Student: The target is Redox-active disulfide protein 2, a bacterial protein, and the binder is a minibinder of 81 residues.
Target sequence: MEIKVLGIGCPNCQALEREVYNALAELGIAASVQKVKELEEITKHGVFVTPALVINGKVKAAGRVPSRAELKRIIQQEATG
Starting binder: SKFYKFLKYLSKKDRDRLVDKMEDFVENHPEIFEKYEEKFDKSFEILIKFMEEDGDYTDKEKEEIVDNLIMMMDLLVKKHQ

A model of the two together, with the target as the first chain:
């Protein structure tokens, strides 16, 4: 499972990254987590808003930090789907 | 036209700010806008989908999204100077 956190360095971008790691730890799931900060790389995913959560190439959240419970559902769905 | 649908989710103040910025961007940087037009449209489509499905974006989160969109347009201009 490949997770990307798209962010240009705002506090919400840092919060999303932290919440993703916490959700993975609670689920016991190993995943590759990459922070994407470069403007060109972010726009390649078709989004101009950050923070954004991308799992296996699909945008799962944009412009806000989902709750811990929502993140766990999103991650688990993509891990088992 | 996804832009105008997205505007319906914003406060009047945030809508006016984004419209003014987008009009200025299109008028003063048409070649840059043309290069990224489809990515802007996709980004608005993604945001509309999330706001329709969840419907729980706060006014603060919407304001931050508009702030981020404005900053992204400025960064695109800077990149192409």
How does the starting design sit on the target?

Tutor: Its third and fourth helices, with the loop between them, cover one face of the target. Every structure and every binding effect we discuss is the output of a structure prediction model; none of it has been measured in a laboratory. At the center is the target's F48, touched by the binder's Y36, K39, F40, L69, M72 and L76. Nearby, binder S43 hydrogen-bonds to the target's G46 and F48 through their backbones. Further along, binder F50 lies against the target's V59, K60, A61 and A62, while D54 pairs with the target's R64. At the other end, binder K79 forms a salt bridge with the target's E40.

Student: Start with F40Q, on helix 3. F40 rests on the target's F48, so what does a polar side chain do there?

Tutor: Predicted affinity stays about where it was, so the baseline is still the starting design. F40 packs against F48, whereas Q40 hardly reaches it. Perhaps the loss is tolerated because several other binder residues still cover F48.

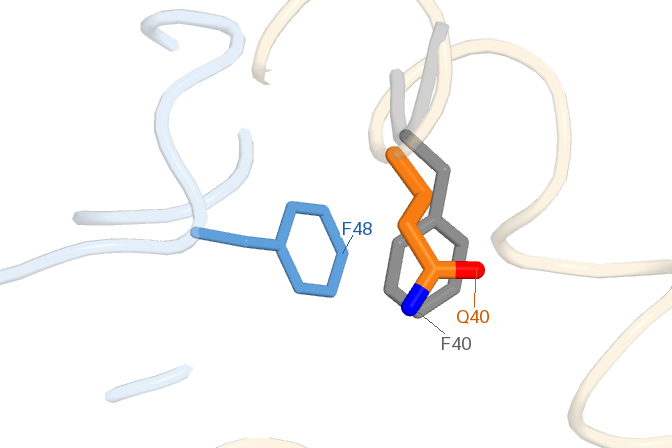
F40Q in close-up, with the old side chain in gray, the new one in orange and the target's F48 in blue. Throughout, dashed lines are the polar contacts of just the one model drawn; the description keeps to bonds found in a majority of the models.

Student: Next is K42E, also on helix 3. It reverses the charge on a residue that sits against the target's G46. Does that matter?

Tutor: The complex is predicted to be neither stabilized nor destabilized, and the baseline stands. E42 keeps the contact with G46. Glycine has no side chain, which may be why the charge at 42 counts for little. Next door, binder K39 trades its contact with the target's T43 for contacts with K44.

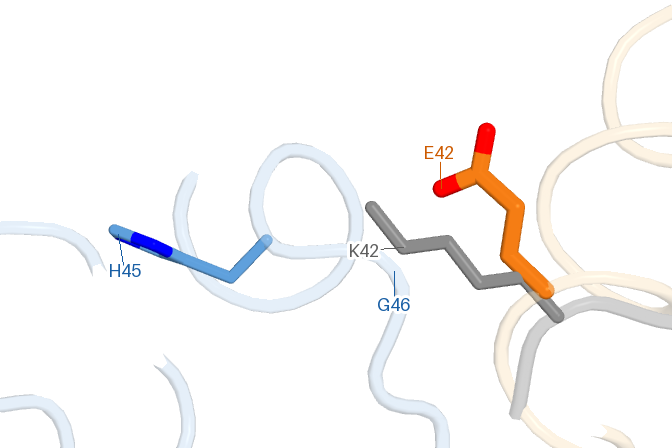
K42E in close-up, with the target's H45 and G46.

Student: What about D54E, at the end of helix 3? The acid stays, but the side chain is longer.

Tutor: It is computed to be neither favorable nor unfavorable, so the baseline is unchanged. D54 forms a salt bridge with the target's R64. E54 loses it and ends up near the target's E70, another acid. That looks like a poorer arrangement, yet the prediction doesn't penalize it, so the salt bridge may contribute little here.

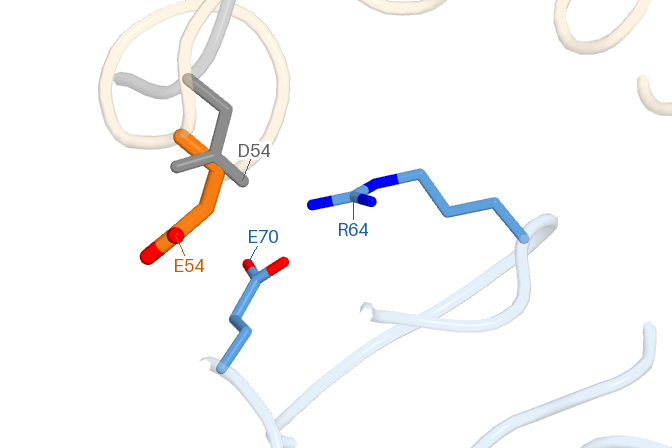
D54E in close-up, with the target's R64 and E70.

Student: E64N is on helix 4, where E64 hydrogen-bonds to the target's N12. Can asparagine stand in?

Tutor: The design is predicted to bind about as tightly as before, and the baseline stays put. The shorter N64 barely meets N12, and the hydrogen bond is gone. Its loss costs nothing noticeable in the prediction, which suggests that this polar contact is a minor one.

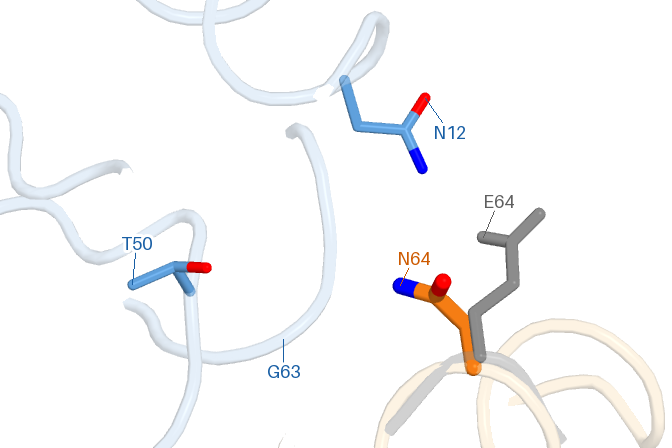
E64N in close-up, with the target's N12, T50 and G63.

Student: Back to position 42, this time with K42F. Does a large aromatic ring find something to hold near G46?

Tutor: Predicted affinity is level with the baseline, which we keep. F42 still packs on the target's G46, as K42 does. Elsewhere, binder S43 gains a hydrogen bond to the backbone of G46 and N68 gains a contact with T50, while L69 loses V49. A lone glycine probably gives an aromatic ring little to work with.

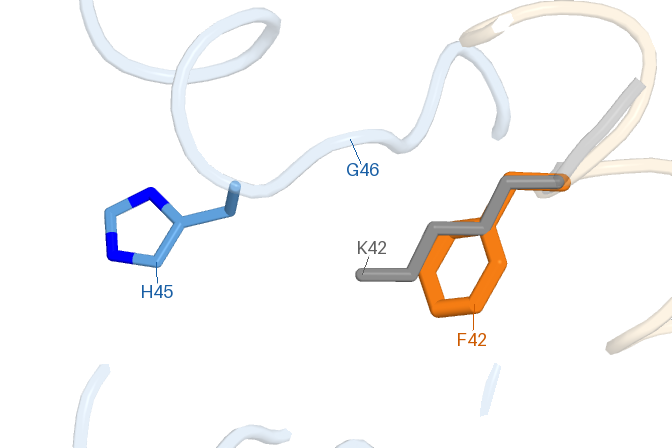
K42F in close-up, with the target's H45 and G46.

Student: And K42M, which is flexible and uncharged?

Tutor: Again there is no real change in predicted affinity, and the baseline remains. M42 makes the same contact with G46 that lysine makes. So far, acid, aromatic and aliphatic side chains all look equivalent here, in keeping with a neighbor that has no side chain of its own.

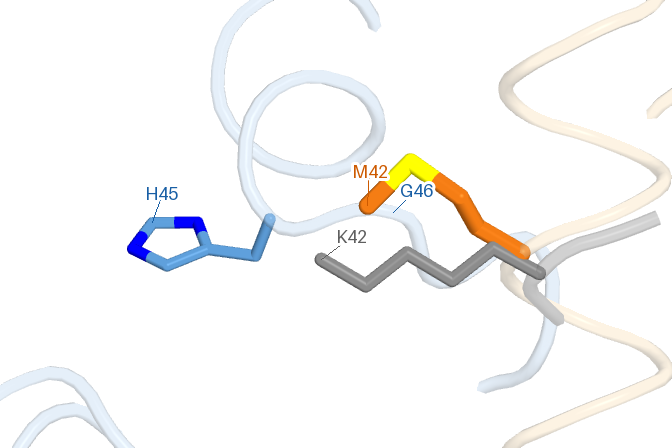
K42M in close-up, with the target's H45 and G46.

Student: L76K moves to helix 4. L76 sits against the target's L39 and F48. How does a lysine do in its place?

Tutor: It is predicted to destabilize the complex, so the swap is dropped. K76 still touches L39 and F48, and even adds a contact and a hydrogen bond with the target's T43. The likely problem is a charged group set among greasy side chains, a cost the new hydrogen bond doesn't appear to repay.

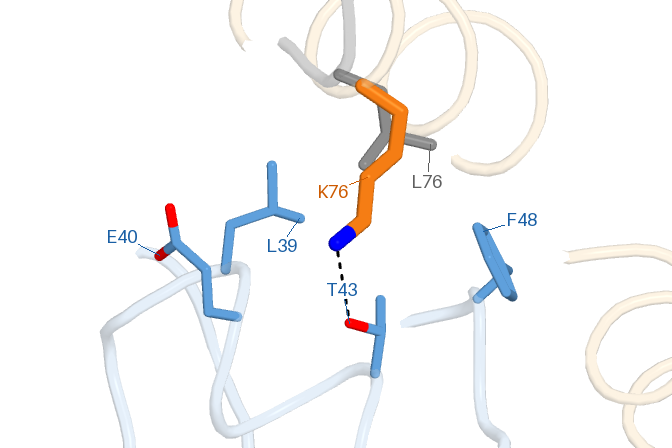
L76K in close-up, with the target's L39, E40, T43 and F48.

Student: Now two swaps together: Y57S in the loop and M72L on helix 4. Y57 hydrogen-bonds to the backbone of the target's A62 and packs on R64, while M72 touches I8, L39 and F48. What comes of the pair?

Tutor: Predicted affinity falls sharply, and the baseline is kept. The model no longer places this binder with any confidence, so there are no new contacts to interpret. Serine is much smaller than tyrosine and has no ring, whereas methionine to leucine is a milder change. Still, the two were made together, so the drop can't be assigned to either one.

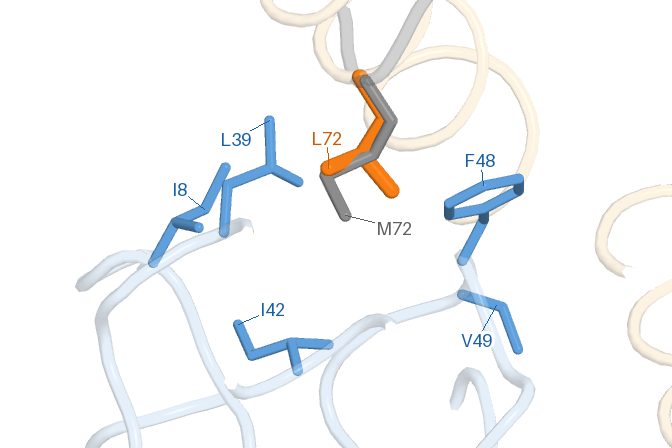
M72L in close-up, with the target's I8, L39, I42, F48 and V49.

Student: L76E puts the opposite charge at position 76. Does an acid fare differently from the lysine?

Tutor: This design is predicted to bind more weakly than the baseline, which therefore stands. E76 keeps L39 but loses F48, and a new contact between binder N68 and the target's T50 doesn't make up for it. Since both charges are unfavorable at 76, the need seems to be for a hydrophobic side chain rather than for a particular sign.

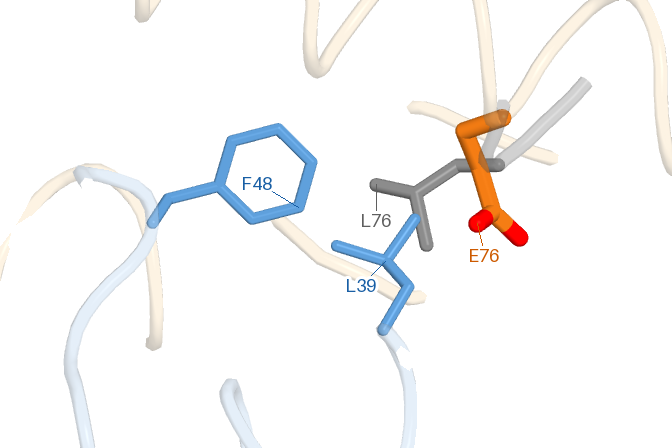
L76E in close-up, with the target's L39 and F48.

Student: L47E is another leucine-to-acid swap, this time on helix 3, where L47 packs on the target's V49. Is it the same story?

Tutor: No, predicted affinity hardly moves, though the baseline doesn't change either. E47 still packs on V49, and the surroundings shift. Binder E61 gains a salt bridge with the target's R64, I65 reaches V49 and L75 reaches I8. In exchange, I46 loses V59, Y57 loses its hydrogen bond to A62, and N68 loses V49. The gains and losses may roughly cancel.

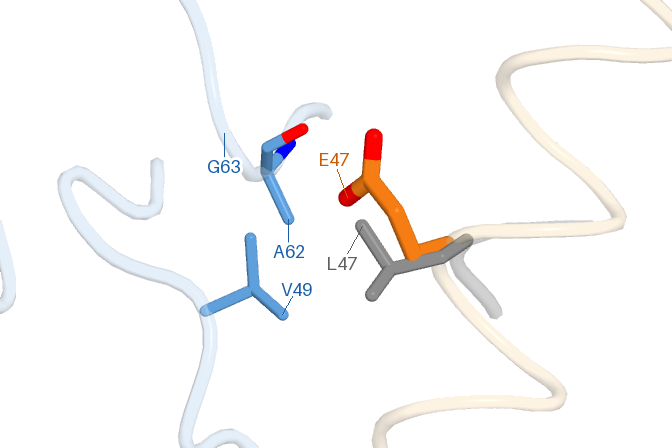
L47E in close-up, with the target's V49, A62 and G63.

Student: K39R is on helix 3 and keeps the positive charge. K39 packs on the target's T43 and F48. What does arginine do?

Tutor: It is predicted to stabilize the complex, and it becomes the new baseline. R39 keeps both contacts and adds K44, a salt bridge with the target's E40, and hydrogen bonds to T43 and to the backbone of E40. Arginine has more hydrogen-bonding groups than lysine, which probably helps at a spot with an acid and a threonine.

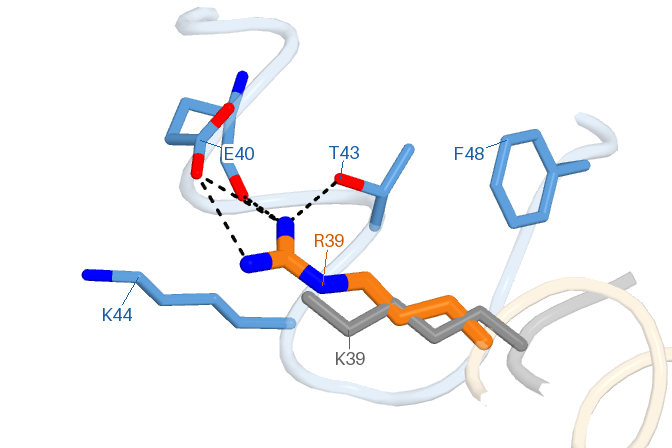
K39R in close-up, with the target's E40, T43, K44 and F48.

Student: With R39 in place, K42Q tries a neutral polar side chain at 42. Any effect?

Tutor: The complex is computed to be about as stable as the baseline, so R39 with K42 carries on. Q42 only grazes the target's G46, where K42 packs on it. Losing most of that contact makes no visible difference, so it is probably a weak one.

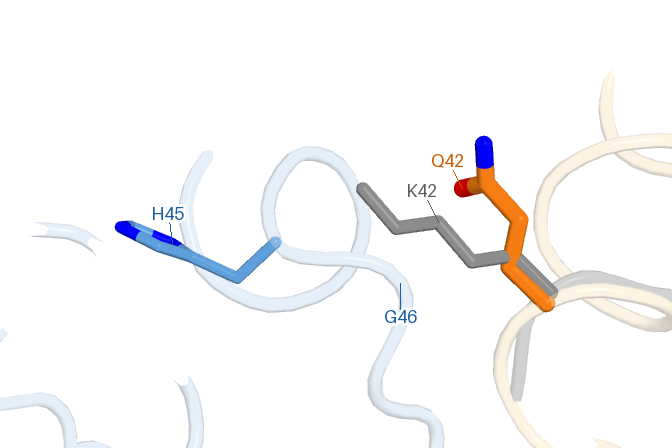
K42Q in close-up, with the target's H45 and G46.

Student: N68S, on helix 4, shortens a residue that packs on the target's V49 and hydrogen-bonds to the backbone of T50. Is smaller a handicap?

Tutor: On the contrary, predicted affinity rises, and the baseline now carries S68 as well as R39. The listed contacts don't say why: S68 packs on V49 and hydrogen-bonds to the backbone of T50, just as N68 does.

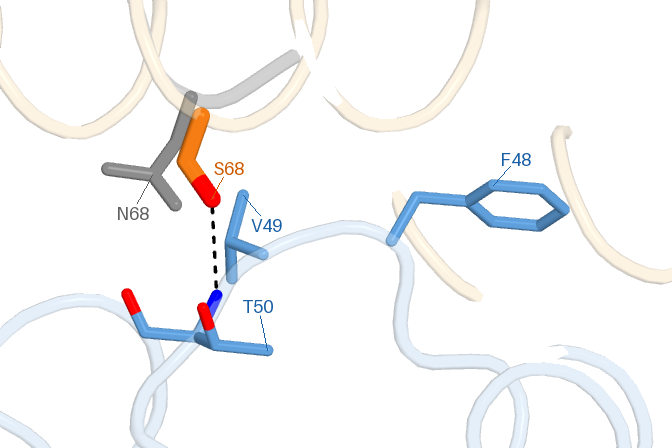
N68S in close-up, with the target's F48, V49 and T50.

Student: Another pair: F40L on helix 3 and K79E near the end of helix 4. F40 packs on the target's F48, and in this baseline K79 makes only slight contact with L39 and E40. How do they do together?

Tutor: The pair is predicted to bind more tightly, and both swaps join the baseline. L40 still packs on F48, and E79 now packs on L39. Around them, binder S43 gains contacts with V47 and F48 but gives up its side-chain hydrogen bond to the backbone of G46, and M72 picks up T50. Which swap matters more is unknown, because they arrive together.

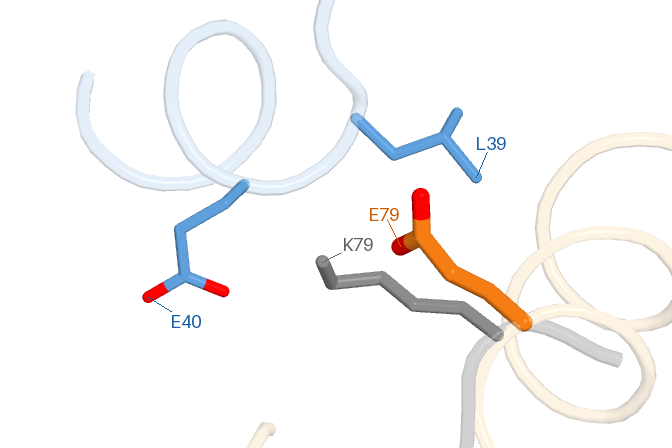
K79E in close-up, with the target's L39 and E40.

Student: K42Q comes round again, now on this newer baseline. Does the changed background alter the answer?

Tutor: Predicted affinity is once more about equal, and K42 stays. As before, Q42 hardly touches the target's G46. The indifference at 42 holds across both backgrounds.

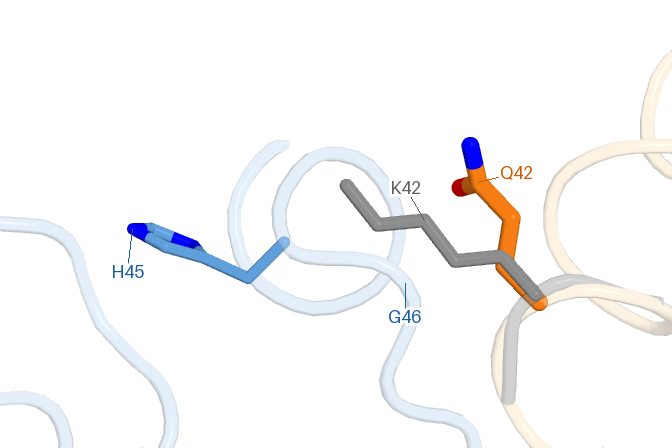
K42Q in close-up on the newer baseline, with the target's H45 and G46.

Student: I46T is on helix 3, where I46 packs on the target's V59. What if that greasy side chain becomes a smaller, more polar one?

Tutor: It is predicted to make no clear difference, and the baseline keeps I46. T46 has only slight contact with V59 and G46. The isoleucine contact is evidently not critical in the model, perhaps because binder F50 also covers V59.

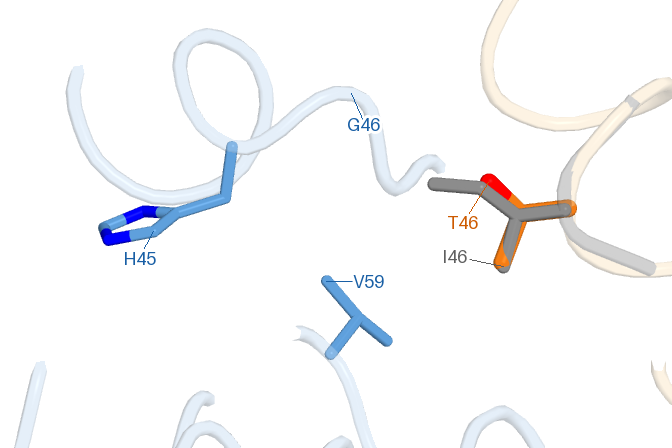
I46T in close-up, with the target's H45, G46 and V59.

Student: Here are two swaps side by side on helix 3, R39K and L40F. They restore the starting residues at both positions. What happens?

Tutor: Predicted affinity drops by a large margin, so R39 and L40 stay. K39 keeps T43 and F48 but loses the salt bridge with the target's E40, both hydrogen bonds and the contact with K44. F40 packs on F48 just as L40 does. Binder M72 also loses T50, while E64 gains a hydrogen bond to N12. The lost bonds at 39 may well contribute, but the shares of the two swaps can't be separated.

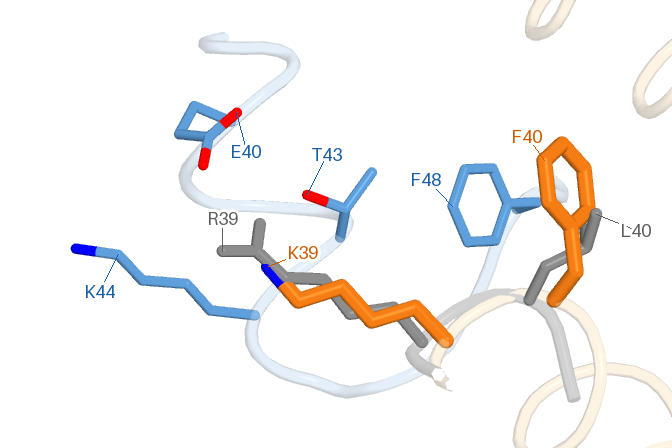
R39K and L40F in close-up, with the target's E40, T43, K44 and F48.

Student: And R39L alone, which removes the charge but keeps a greasy side chain near F48?

Tutor: It is computed to be unfavorable, and the baseline keeps R39. L39 holds on to F48 but loses T43, K44 and every bond to E40. Binder Y36 loses its hydrogen bond to E40 too. An uncharged leucine can't pair with an acid, which probably accounts for part of the drop.

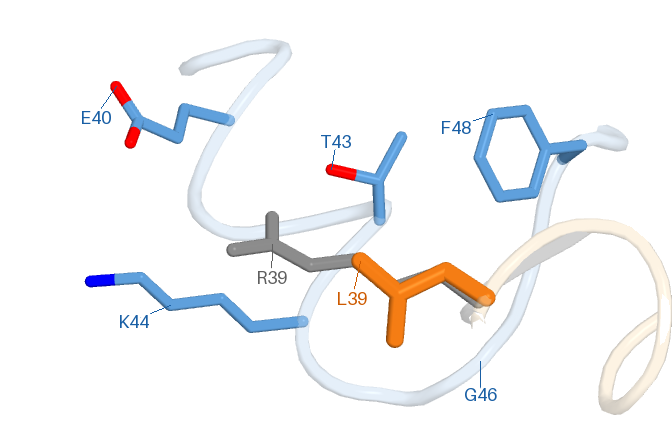
R39L in close-up, with the target's E40, T43, K44, G46 and F48.

Student: So which design comes out on top?

Tutor: The baseline that carries K39R, F40L, N68S and K79E. Its predicted affinity is much higher than the starting design's, and the model places its interface with confidence.
Final binder: SKFYKFLKYLSKKDRDRLVDKMEDFVENHPEIFEKYEERLDKSFEILIKFMEEDGDYTDKEKEEIVDSLIMMMDLLVKEHQ

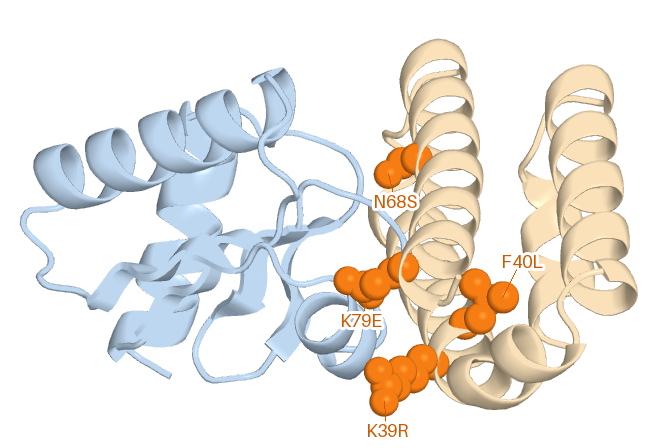
The whole final complex, with the target in pale blue, the binder in pale orange and the side chains that differ from the start as orange spheres.

Student: What does this target want from a binder, then?

Tutor: The predictions favor arginine at binder position 39, where it can bond with the target's E40 and T43; lysine and leucine both do less well there. They favor a hydrophobic residue at 76, against L39 and F48, and warn against either charge. Serine is preferred to asparagine at 68, for reasons the contacts don't reveal. Leucine at 40 with glutamate at 79 is favored as a pair, though F40Q alone changes nothing in the original background.

Changing Y57 and M72 together is best avoided, even though we can't tell which one matters. Binder F50 and S43 make several contacts in the final model, but no swap tests them, so keeping them is only a cautious choice. Positions 42, 46, 47, 54 and 64 look forgiving to the swaps tried, which makes them poor places to seek tighter predicted binding with similar changes. The broader lesson is that a contact seen in a model isn't necessarily one that the predicted affinity depends on.